A binder to this site on a BLUF domain-containing protein from Sphingobacteriaceae faces a mixed surface. Leucine, isoleucine and phenylalanine side chains from strands and a helical stretch lie among asparagines and aspartates. The chemical problem is to cover the nonpolar groups without leaving their polar neighbors short of hydrogen-bond partners.

Target sequence: MNNLFALVYLSNATTAFSEEELKDILTVSRSNNSQERVSGVLIYCDGNILQVLEGSKESVYKTYDKIKKDPRHTDLIILQSRDISERNFEDWSMGFRASTKSEFEELEGYLDLRKQVENNRDDSMNQVKTLLVDFINNNR

Starting nanobody (VHH): QVQLVESGGGLVQAGGSLRLSCAASGFTSTFKIYAWYRQAPGKEREWVAAITSSGDDPKYADSVKGRFTISRDNAKNTVYLQMNSLKPEDTAVYYCYVYSRRNYWGQGTQVTVSA

Predicted structure:
Amino acid sequence: MNNLFALVYLSNATTAFSEEELKDILTVSRSNNSQERVSGVLIYCDGNILQVLEGSKESVYKTYDKIKKDPRHTDLIILQSRDISERNFEDWSMGFRASTKSEFEELEGYLDLRKQVENNRDDSMNQVKTLLVDFINNNR
Amino acid sequence: QVQLVESGGGLVQAGGSLRLSCAASGFTSTFKIYAWYRQAPGKEREWVAAITSSGDDPKYADSVKGRFTISRDNAKNTVYLQMNSLKPEDTAVYYCYVYSRRNYWGQGTQVTVSA
């Protein structure tokens, strides 16, 4: 047993995030999650947040407890919570649609959702990856 | 236009059961996340249960696990909450929630559990 755990939640921003706020969330959260050995992805689309957190169960829930207290979002729904045999993500990244300015393209951990292509389903995809792909495709 | 209509609320004695229904119409996308929330007087709205349109892995808040069951009938575009072993602390307005590109909320249905 490799003691890895995954938690996936959906939530709603209390107000739509500006690009400046998205940049701040990306840089601060990526640093904090790296310190806790938490990997995953946060997808932001039109005020909706889907986040995958992976790591030790202790670290994931420690991080989730902080997330629950953040007043920038509300109405959290846990969609998956389960042990996993291996990480789906090596680090933590954040996906959103930004302007065409190059400053976001240079940020570590930024995923440009306009450049994301429909993911090819394959036989090895687990439930976490499948849910993420379905969410992204629904918000294209 | 999207509509969510809850039904099945009412007054029931502790230990009893109720089944809530939420009829969903007007959605254009097949991907949906269904949930039930509740709000007791003077309290913040809290999540109760969730299920995706695939229906493979329903999730529950700890306070209702083992007593409540969320399910869906895709042919009727309806999501259900079966509530068993009801307690007075389950008293609340129950709201249907659907995420499909945007957030949609029902009007709420009152559940009252008497001691």

Residues are numbered sequentially along each chain, not by an antibody scheme. All structures and outcomes here were computed by structure prediction, and no binding was measured. Each design was made from, and compared with, the best design so far.

## Design 1

S29F+S100Q+R101V was predicted to destabilize the complex severely. Binder S29, in CDR1, had hydrogen-bonded to target N138, while S100 and R101, in CDR3, had only grazed that area. The variant could not be placed reliably. Phenylalanine cannot replace the serine hydroxyl, a possible cost, but the edits were not tested separately.

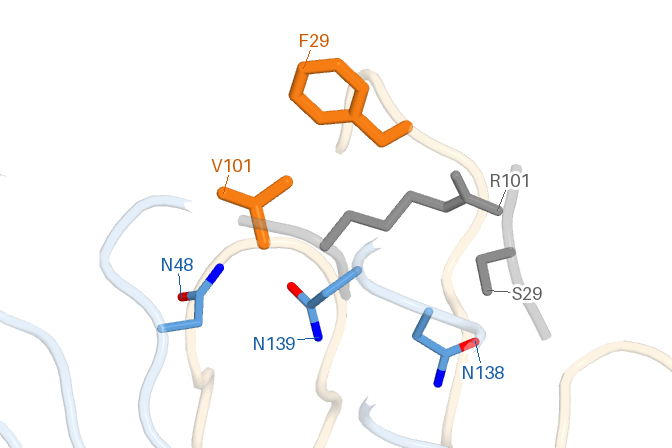
R101V and S29F near target N48, N138 and N139, with old side chains gray, new ones orange and target residues blue. Each close-up shows one of several predicted models, with close polar atoms joined by dashes; the text follows the consensus of the predictions, so the two can differ.

## Design 2

Y99M alone was predicted to destabilize the complex greatly. This CDR3 tyrosine had rested against target L10, N48 and F135 and hydrogen-bonded to N139. Methionine gave no dependable pose. It is nonpolar but has neither a flat ring nor a hydroxyl, suggesting that hydrophobicity alone was not enough here.

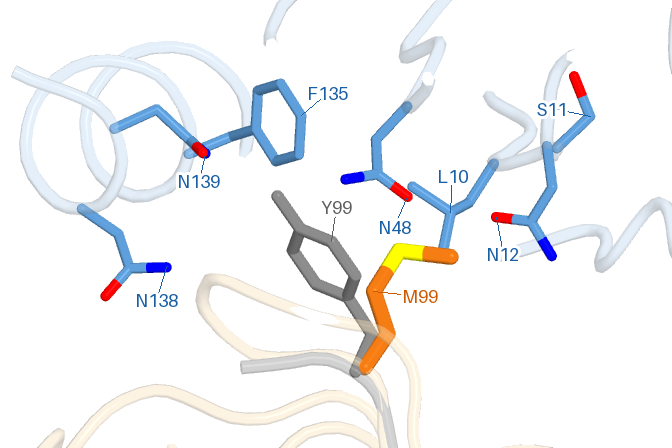
Y99M laid onto the earlier pose, with target L10, N48, F135 and N139.

## Design 3

For D57N+Y97H+Y99R, the prediction was a large destabilization. Binder Y97, in CDR3, had covered target L10 and I77 alongside Y99, whereas D57, in CDR2, had been peripheral. No trustworthy pose emerged. Histidine and arginine would bring polarity and charge to a largely nonpolar patch, a plausible liability, though no single edit could be blamed.

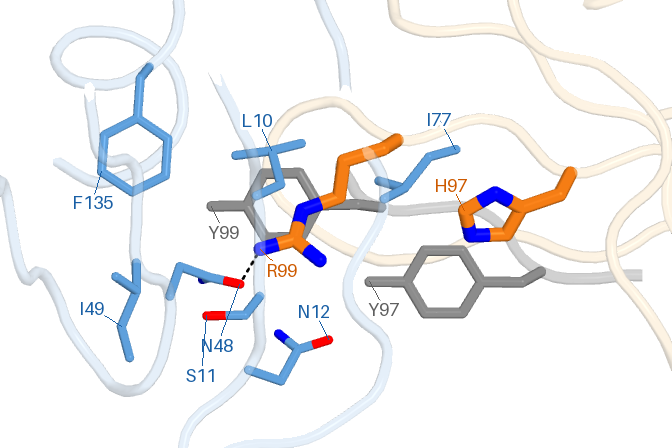
Y99R and Y97H among target L10, N48, I77 and F135.

## Design 4

R101G+R102Y+N103I, all in CDR3, was predicted to destabilize the complex. The binder's arginines had made only glancing contact, but N103 had hydrogen-bonded to target N12 and N48. The new pose was uncertain. Isoleucine's side chain cannot make those bonds, and glycine may have loosened the loop, so the starting sequence remained the best design so far.

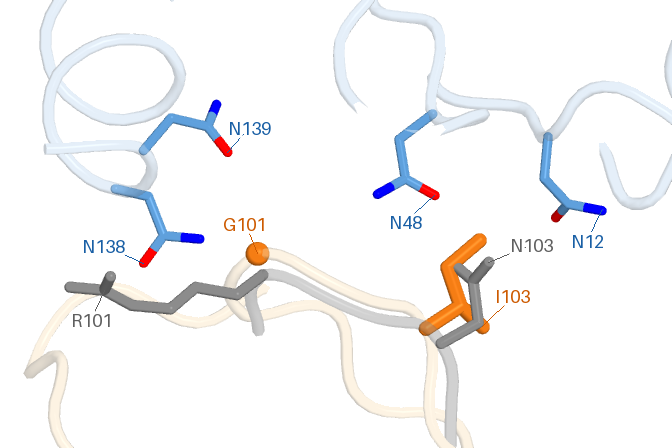
R101G and N103I beside target N12, N48, N138 and N139.

## Design 5

I33T was predicted to destabilize the complex sharply. Binder I33, in CDR1, had lain against target L79, and the variant had no credible placement. Threonine keeps isoleucine's beta branch but is shorter and polar, so it probably fitted this leucine surface poorly.

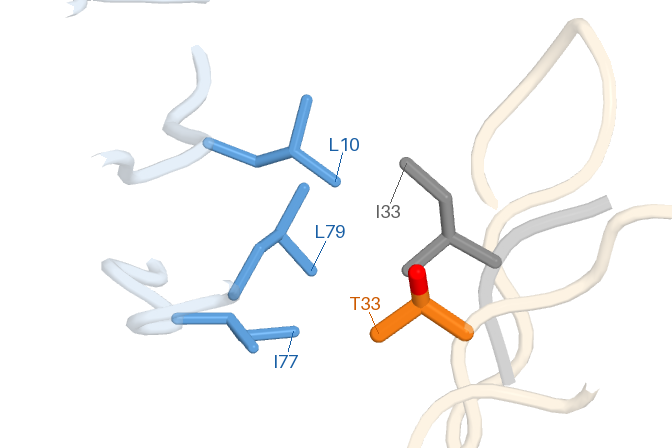
I33T with target L10, I77 and L79.

## Design 6

S100T was predicted to stabilize the complex. Both the old and new CDR3 side chains merely brushed target N138, so the contacts did not explain the gain. Threonine's extra methyl group may have restricted the loop's shape. T100 was carried forward.

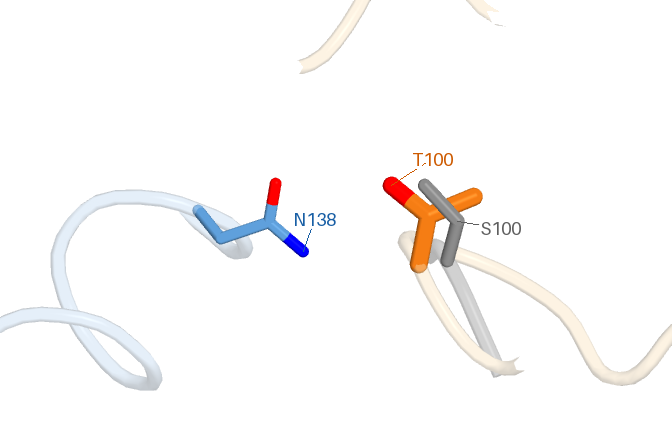
S100T next to target N138.

## Design 7

Y97H, this time alone, was predicted to destabilize the complex heavily. In the best design so far, binder Y97 lay against target I77. With histidine, the pose could not be established. The smaller, more polar ring apparently could not substitute for tyrosine, and this edit could by itself have accounted for the outcome of design 3.

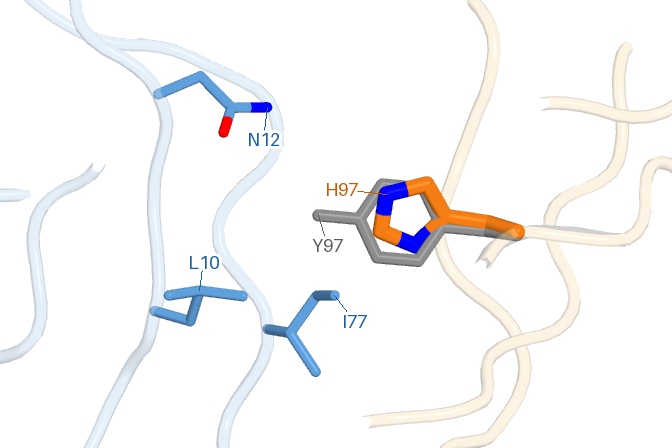
Y97H laid onto the earlier pose, near target L10, N12 and I77.

## Design 8

With N103S, the prediction was a more stable complex. Serine kept the hydrogen bonds that the CDR3 asparagine had made to target N12 and N48, and binder K59 gained one to target S81. A shorter polar side chain may have satisfied the same partners with less crowding. S103 joined T100 in the best design so far.

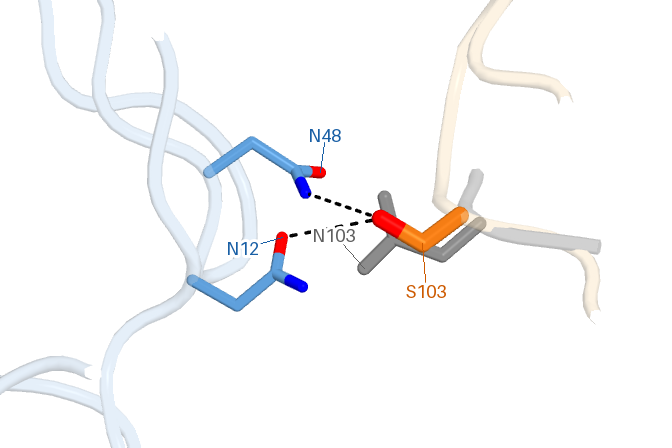
N103S with target N12 and N48.

## Design 9

F31H was predicted to leave the stability of the complex about the same. The CDR1 phenylalanine had contacted target L131, D134, F135 and N138. Histidine gave up L131 and F135, hydrogen-bonded to D134, touched N137 and bonded to N138 through its backbone.

The binder shifted. Its framework residues Y37 and R45 lost target D75, while Y37 and W47 found backbone hydrogen bonds at target I78 and L79. Gains seemed to offset losses, and F31 was retained.

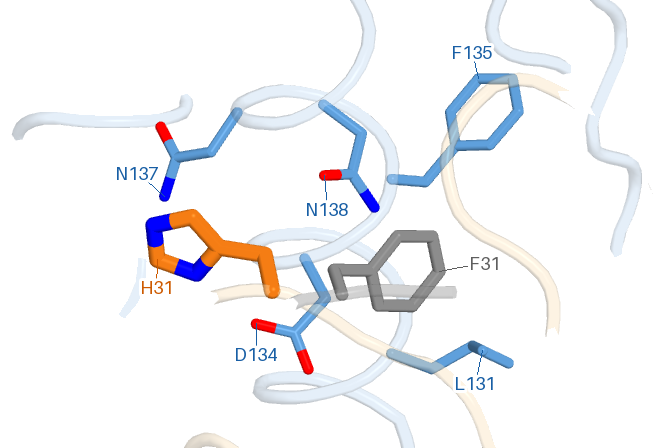
F31H among target L131, D134, F135, N137 and N138.

## Design 10

The reversion T100S was predicted to destabilize the complex. In the design carrying S103, the backbone of binder T100 hydrogen-bonded to target N138, whereas serine only skimmed that residue. Because the lost bond came from the main chain, threonine probably helped by positioning the loop, consistent with design 6. T100 stayed.

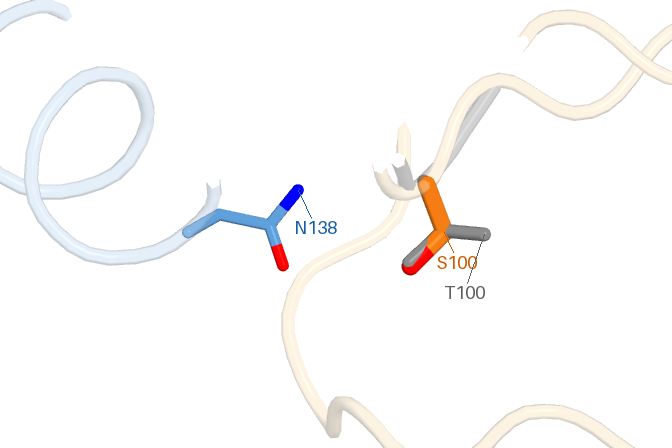
T100S beside target N138.

## Design 11

K32L+S54T+G55I was predicted to stabilize the complex. In CDR2, S54 had hardly reached target D134, and G55 had no persistent contact. T54 now rested against D134 and hydrogen-bonded to it, while I55 covered target T130 and L131. Position 32, in CDR1, had no lasting contact before or after.

Elsewhere, binder K59 lost its bond to S81, Y97 its contact with L10, and T100 its backbone bond to N138. The added grip on the helix plausibly outweighed these losses, though individual contributions were unresolved. All three edits were carried forward.

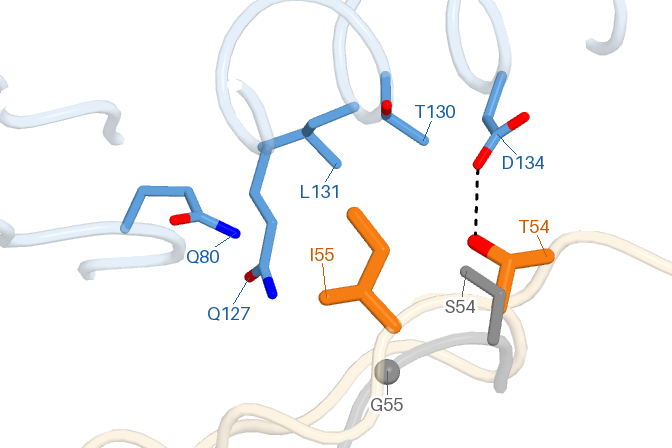
G55I and S54T facing target T130, L131 and D134.

## Design 12

A large destabilization was predicted for F31N+Y99F+S103Q. Binder N31 still reached target D134 and N138 but left L131 and F135. F99 kept L10 and F135 but lost N48 and, lacking a hydroxyl, the bond to N139. The longer Q103 abandoned N12 for I77 and the backbone of D75.

The pose moved, and binder Y37 and R45 let go of D75. Design 9 had tolerated a similar framework loss, so that alone was unlikely to explain the result.

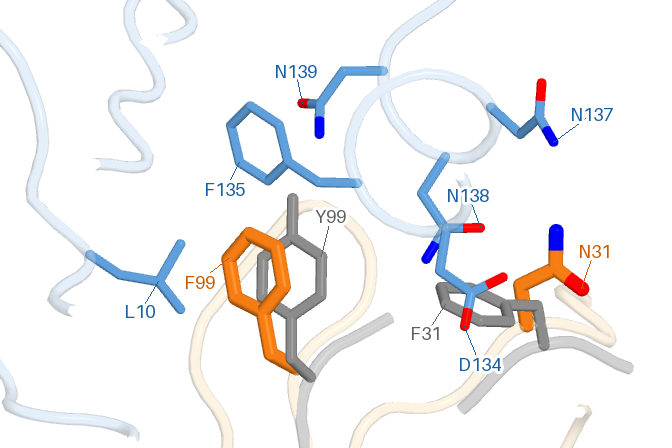
Y99F and F31N with target L10, D134, F135, N138 and N139, the old binder laid onto the new pose.

## Design 13

F31V+D57L+K59Y was predicted to destabilize the complex substantially. Binder V31 held none of phenylalanine's helix contacts. In CDR2, L57 exchanged the aspartate's salt bridge with target R82 for contact with Q127. Y59 kept Q80 and bonded to the backbone of Q127 but left I78 and L79.

In the shifted pose, binder L32 reached D134 and F135, while S29 lost N138 and Y37 lost D75. The new contacts apparently did not compensate.

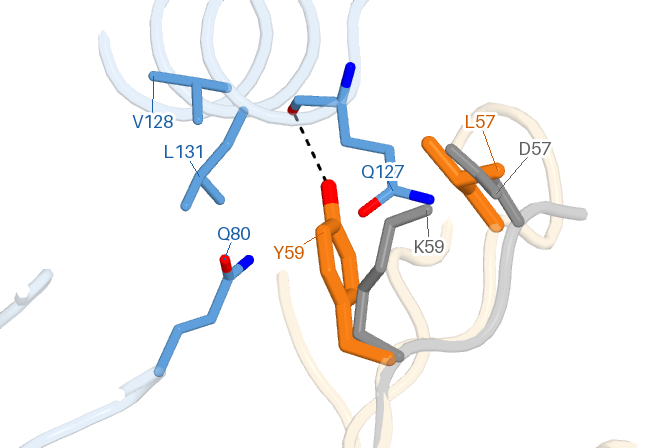
K59Y and D57L near target Q80, Q127 and L131, the old binder laid onto the new pose.

## Design 14

D57T was predicted to destabilize the complex. Neutral threonine could not keep the salt bridge to target R82 and sat only loosely near L79, Q80 and Q127. Binder K59 and T100 gained hydrogen bonds, to S81 and N138 respectively, but the charge pair appeared to be worth more. D57 was kept.

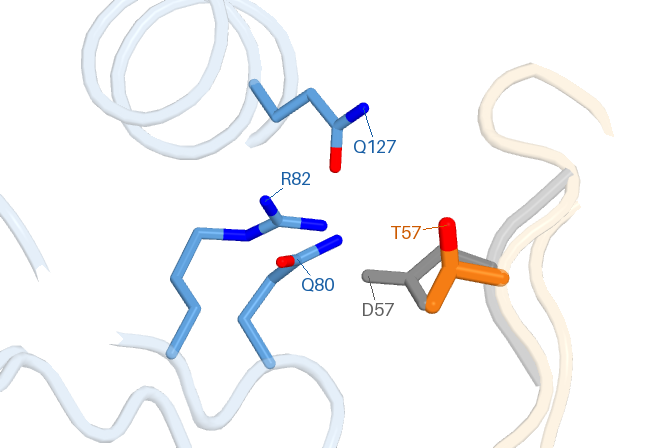
D57T with target Q80, R82 and Q127.

## Design 15

Though conservative, I33L was predicted to destabilize the complex greatly. Leucine kept target L79 and added L10, but binder F31 lost target F135. These small changes did not fully explain so large an effect. Taken with I33T, the result suggested that position 33 needed isoleucine's particular shape as well as its hydrophobicity.

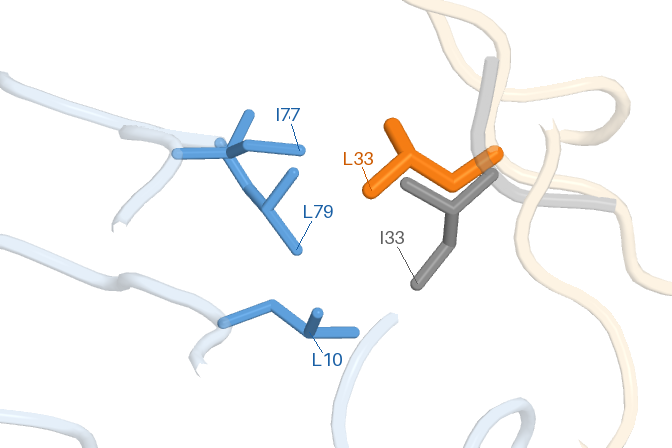
I33L against target L10, I77 and L79.

## Design 16

K59W was predicted to cause a major destabilization. The binder's lysine had lain along target I78, L79 and Q80. Tryptophan kept Q80 but turned to L131 and Q127, hydrogen-bonding to the latter. The pose shifted, with binder F31 losing L131 and Y37 losing D75, although Y37 and W47 gained bonds to the strand backbone. As with Y59 in design 13, a bulky ring may have displaced the binder where a slender side chain had fitted.

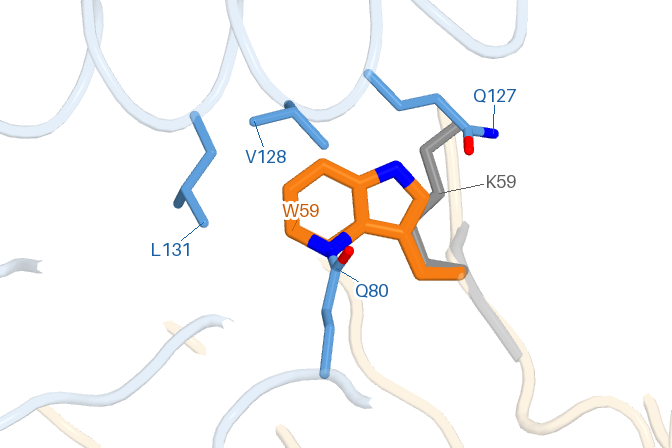
K59W near target Q80, Q127 and L131, the old binder laid onto the new pose.

## Design 17

Trimming the side chain with I55V was predicted to destabilize the complex. Valine touched target Q127 instead of T130 and L131. Binder I33 and Y97 gained contact with L10, and S103 bonded to N48, without making up the difference. Isoleucine's extra carbon probably supplied useful reach, supporting a role for I55 in design 11.

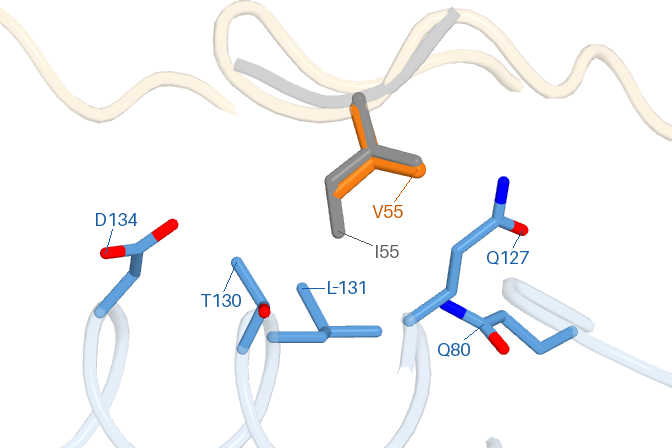
I55V by target Q127, T130 and L131.

## Design 18

For R101Y, the complex was predicted to be less stable. In the best design so far, binder R101 hydrogen-bonded to the backbone of target N138 and rested against N139. Tyrosine only grazed them, though binder S103 regained N48. Arginine's long, flexible hydrogen-bond donor probably reached the backbone carbonyl more readily than a rigid ring could.

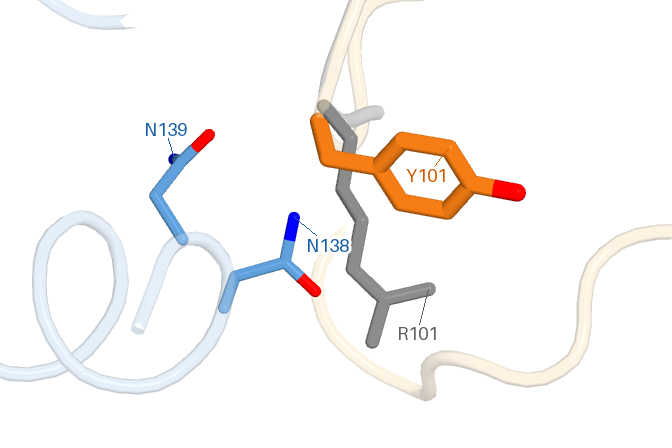
R101Y beside target N138 and N139.

## The final design

Design 11 was the best overall, carrying K32L+S54T+G55I+S100T+N103S. It was predicted to stabilize the complex greatly relative to the start, with moderate confidence in the modelled interface.

Final sequence: QVQLVESGGGLVQAGGSLRLSCAASGFTSTFLIYAWYRQAPGKEREWVAAITSTIDDPKYADSVKGRFTISRDNAKNTVYLQMNSLKPEDTAVYYCYVYTRRSYWGQGTQVTVSA

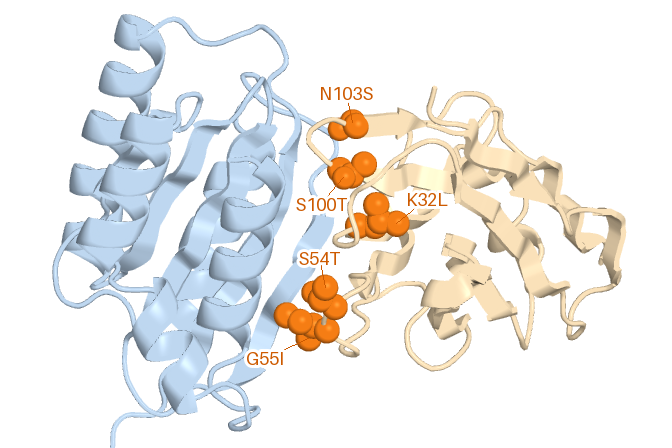
The final complex, with the target pale blue, the binder pale orange and side chains that differ from the start as orange spheres.

## What the target wants from a binder

Over the target's nonpolar patch, the predictions favored closely fitted side chains: binder Y97 against I77, I33 against L79, and Y99 across L10 and F135 with a hydrogen bond to N139. Along the helix, they favored isoleucine at 55 over T130 and L131, and a ring at 31, where histidine did about as well as phenylalanine. T54 added a bond to D134, but neither it nor L32 was tested alone.

At the polar margins, the predictions favored an acid at binder 57 opposite target R82, a slender lysine at 59, and a small serine at 103 facing N12. Around target N138, they favored threonine at 100 and arginine at 101, with S29 also hydrogen-bonding there. Framework residues Y37, R45, W47 and W105 covered target D75, I77 and I78, although none was edited.

The predictions argued against replacing the tyrosines at 97 and 99, reshaping I33, shortening I55, neutralizing D57 or putting a bulky ring at 59. New contacts often came at the expense of existing ones and were no guarantee of a better predicted complex.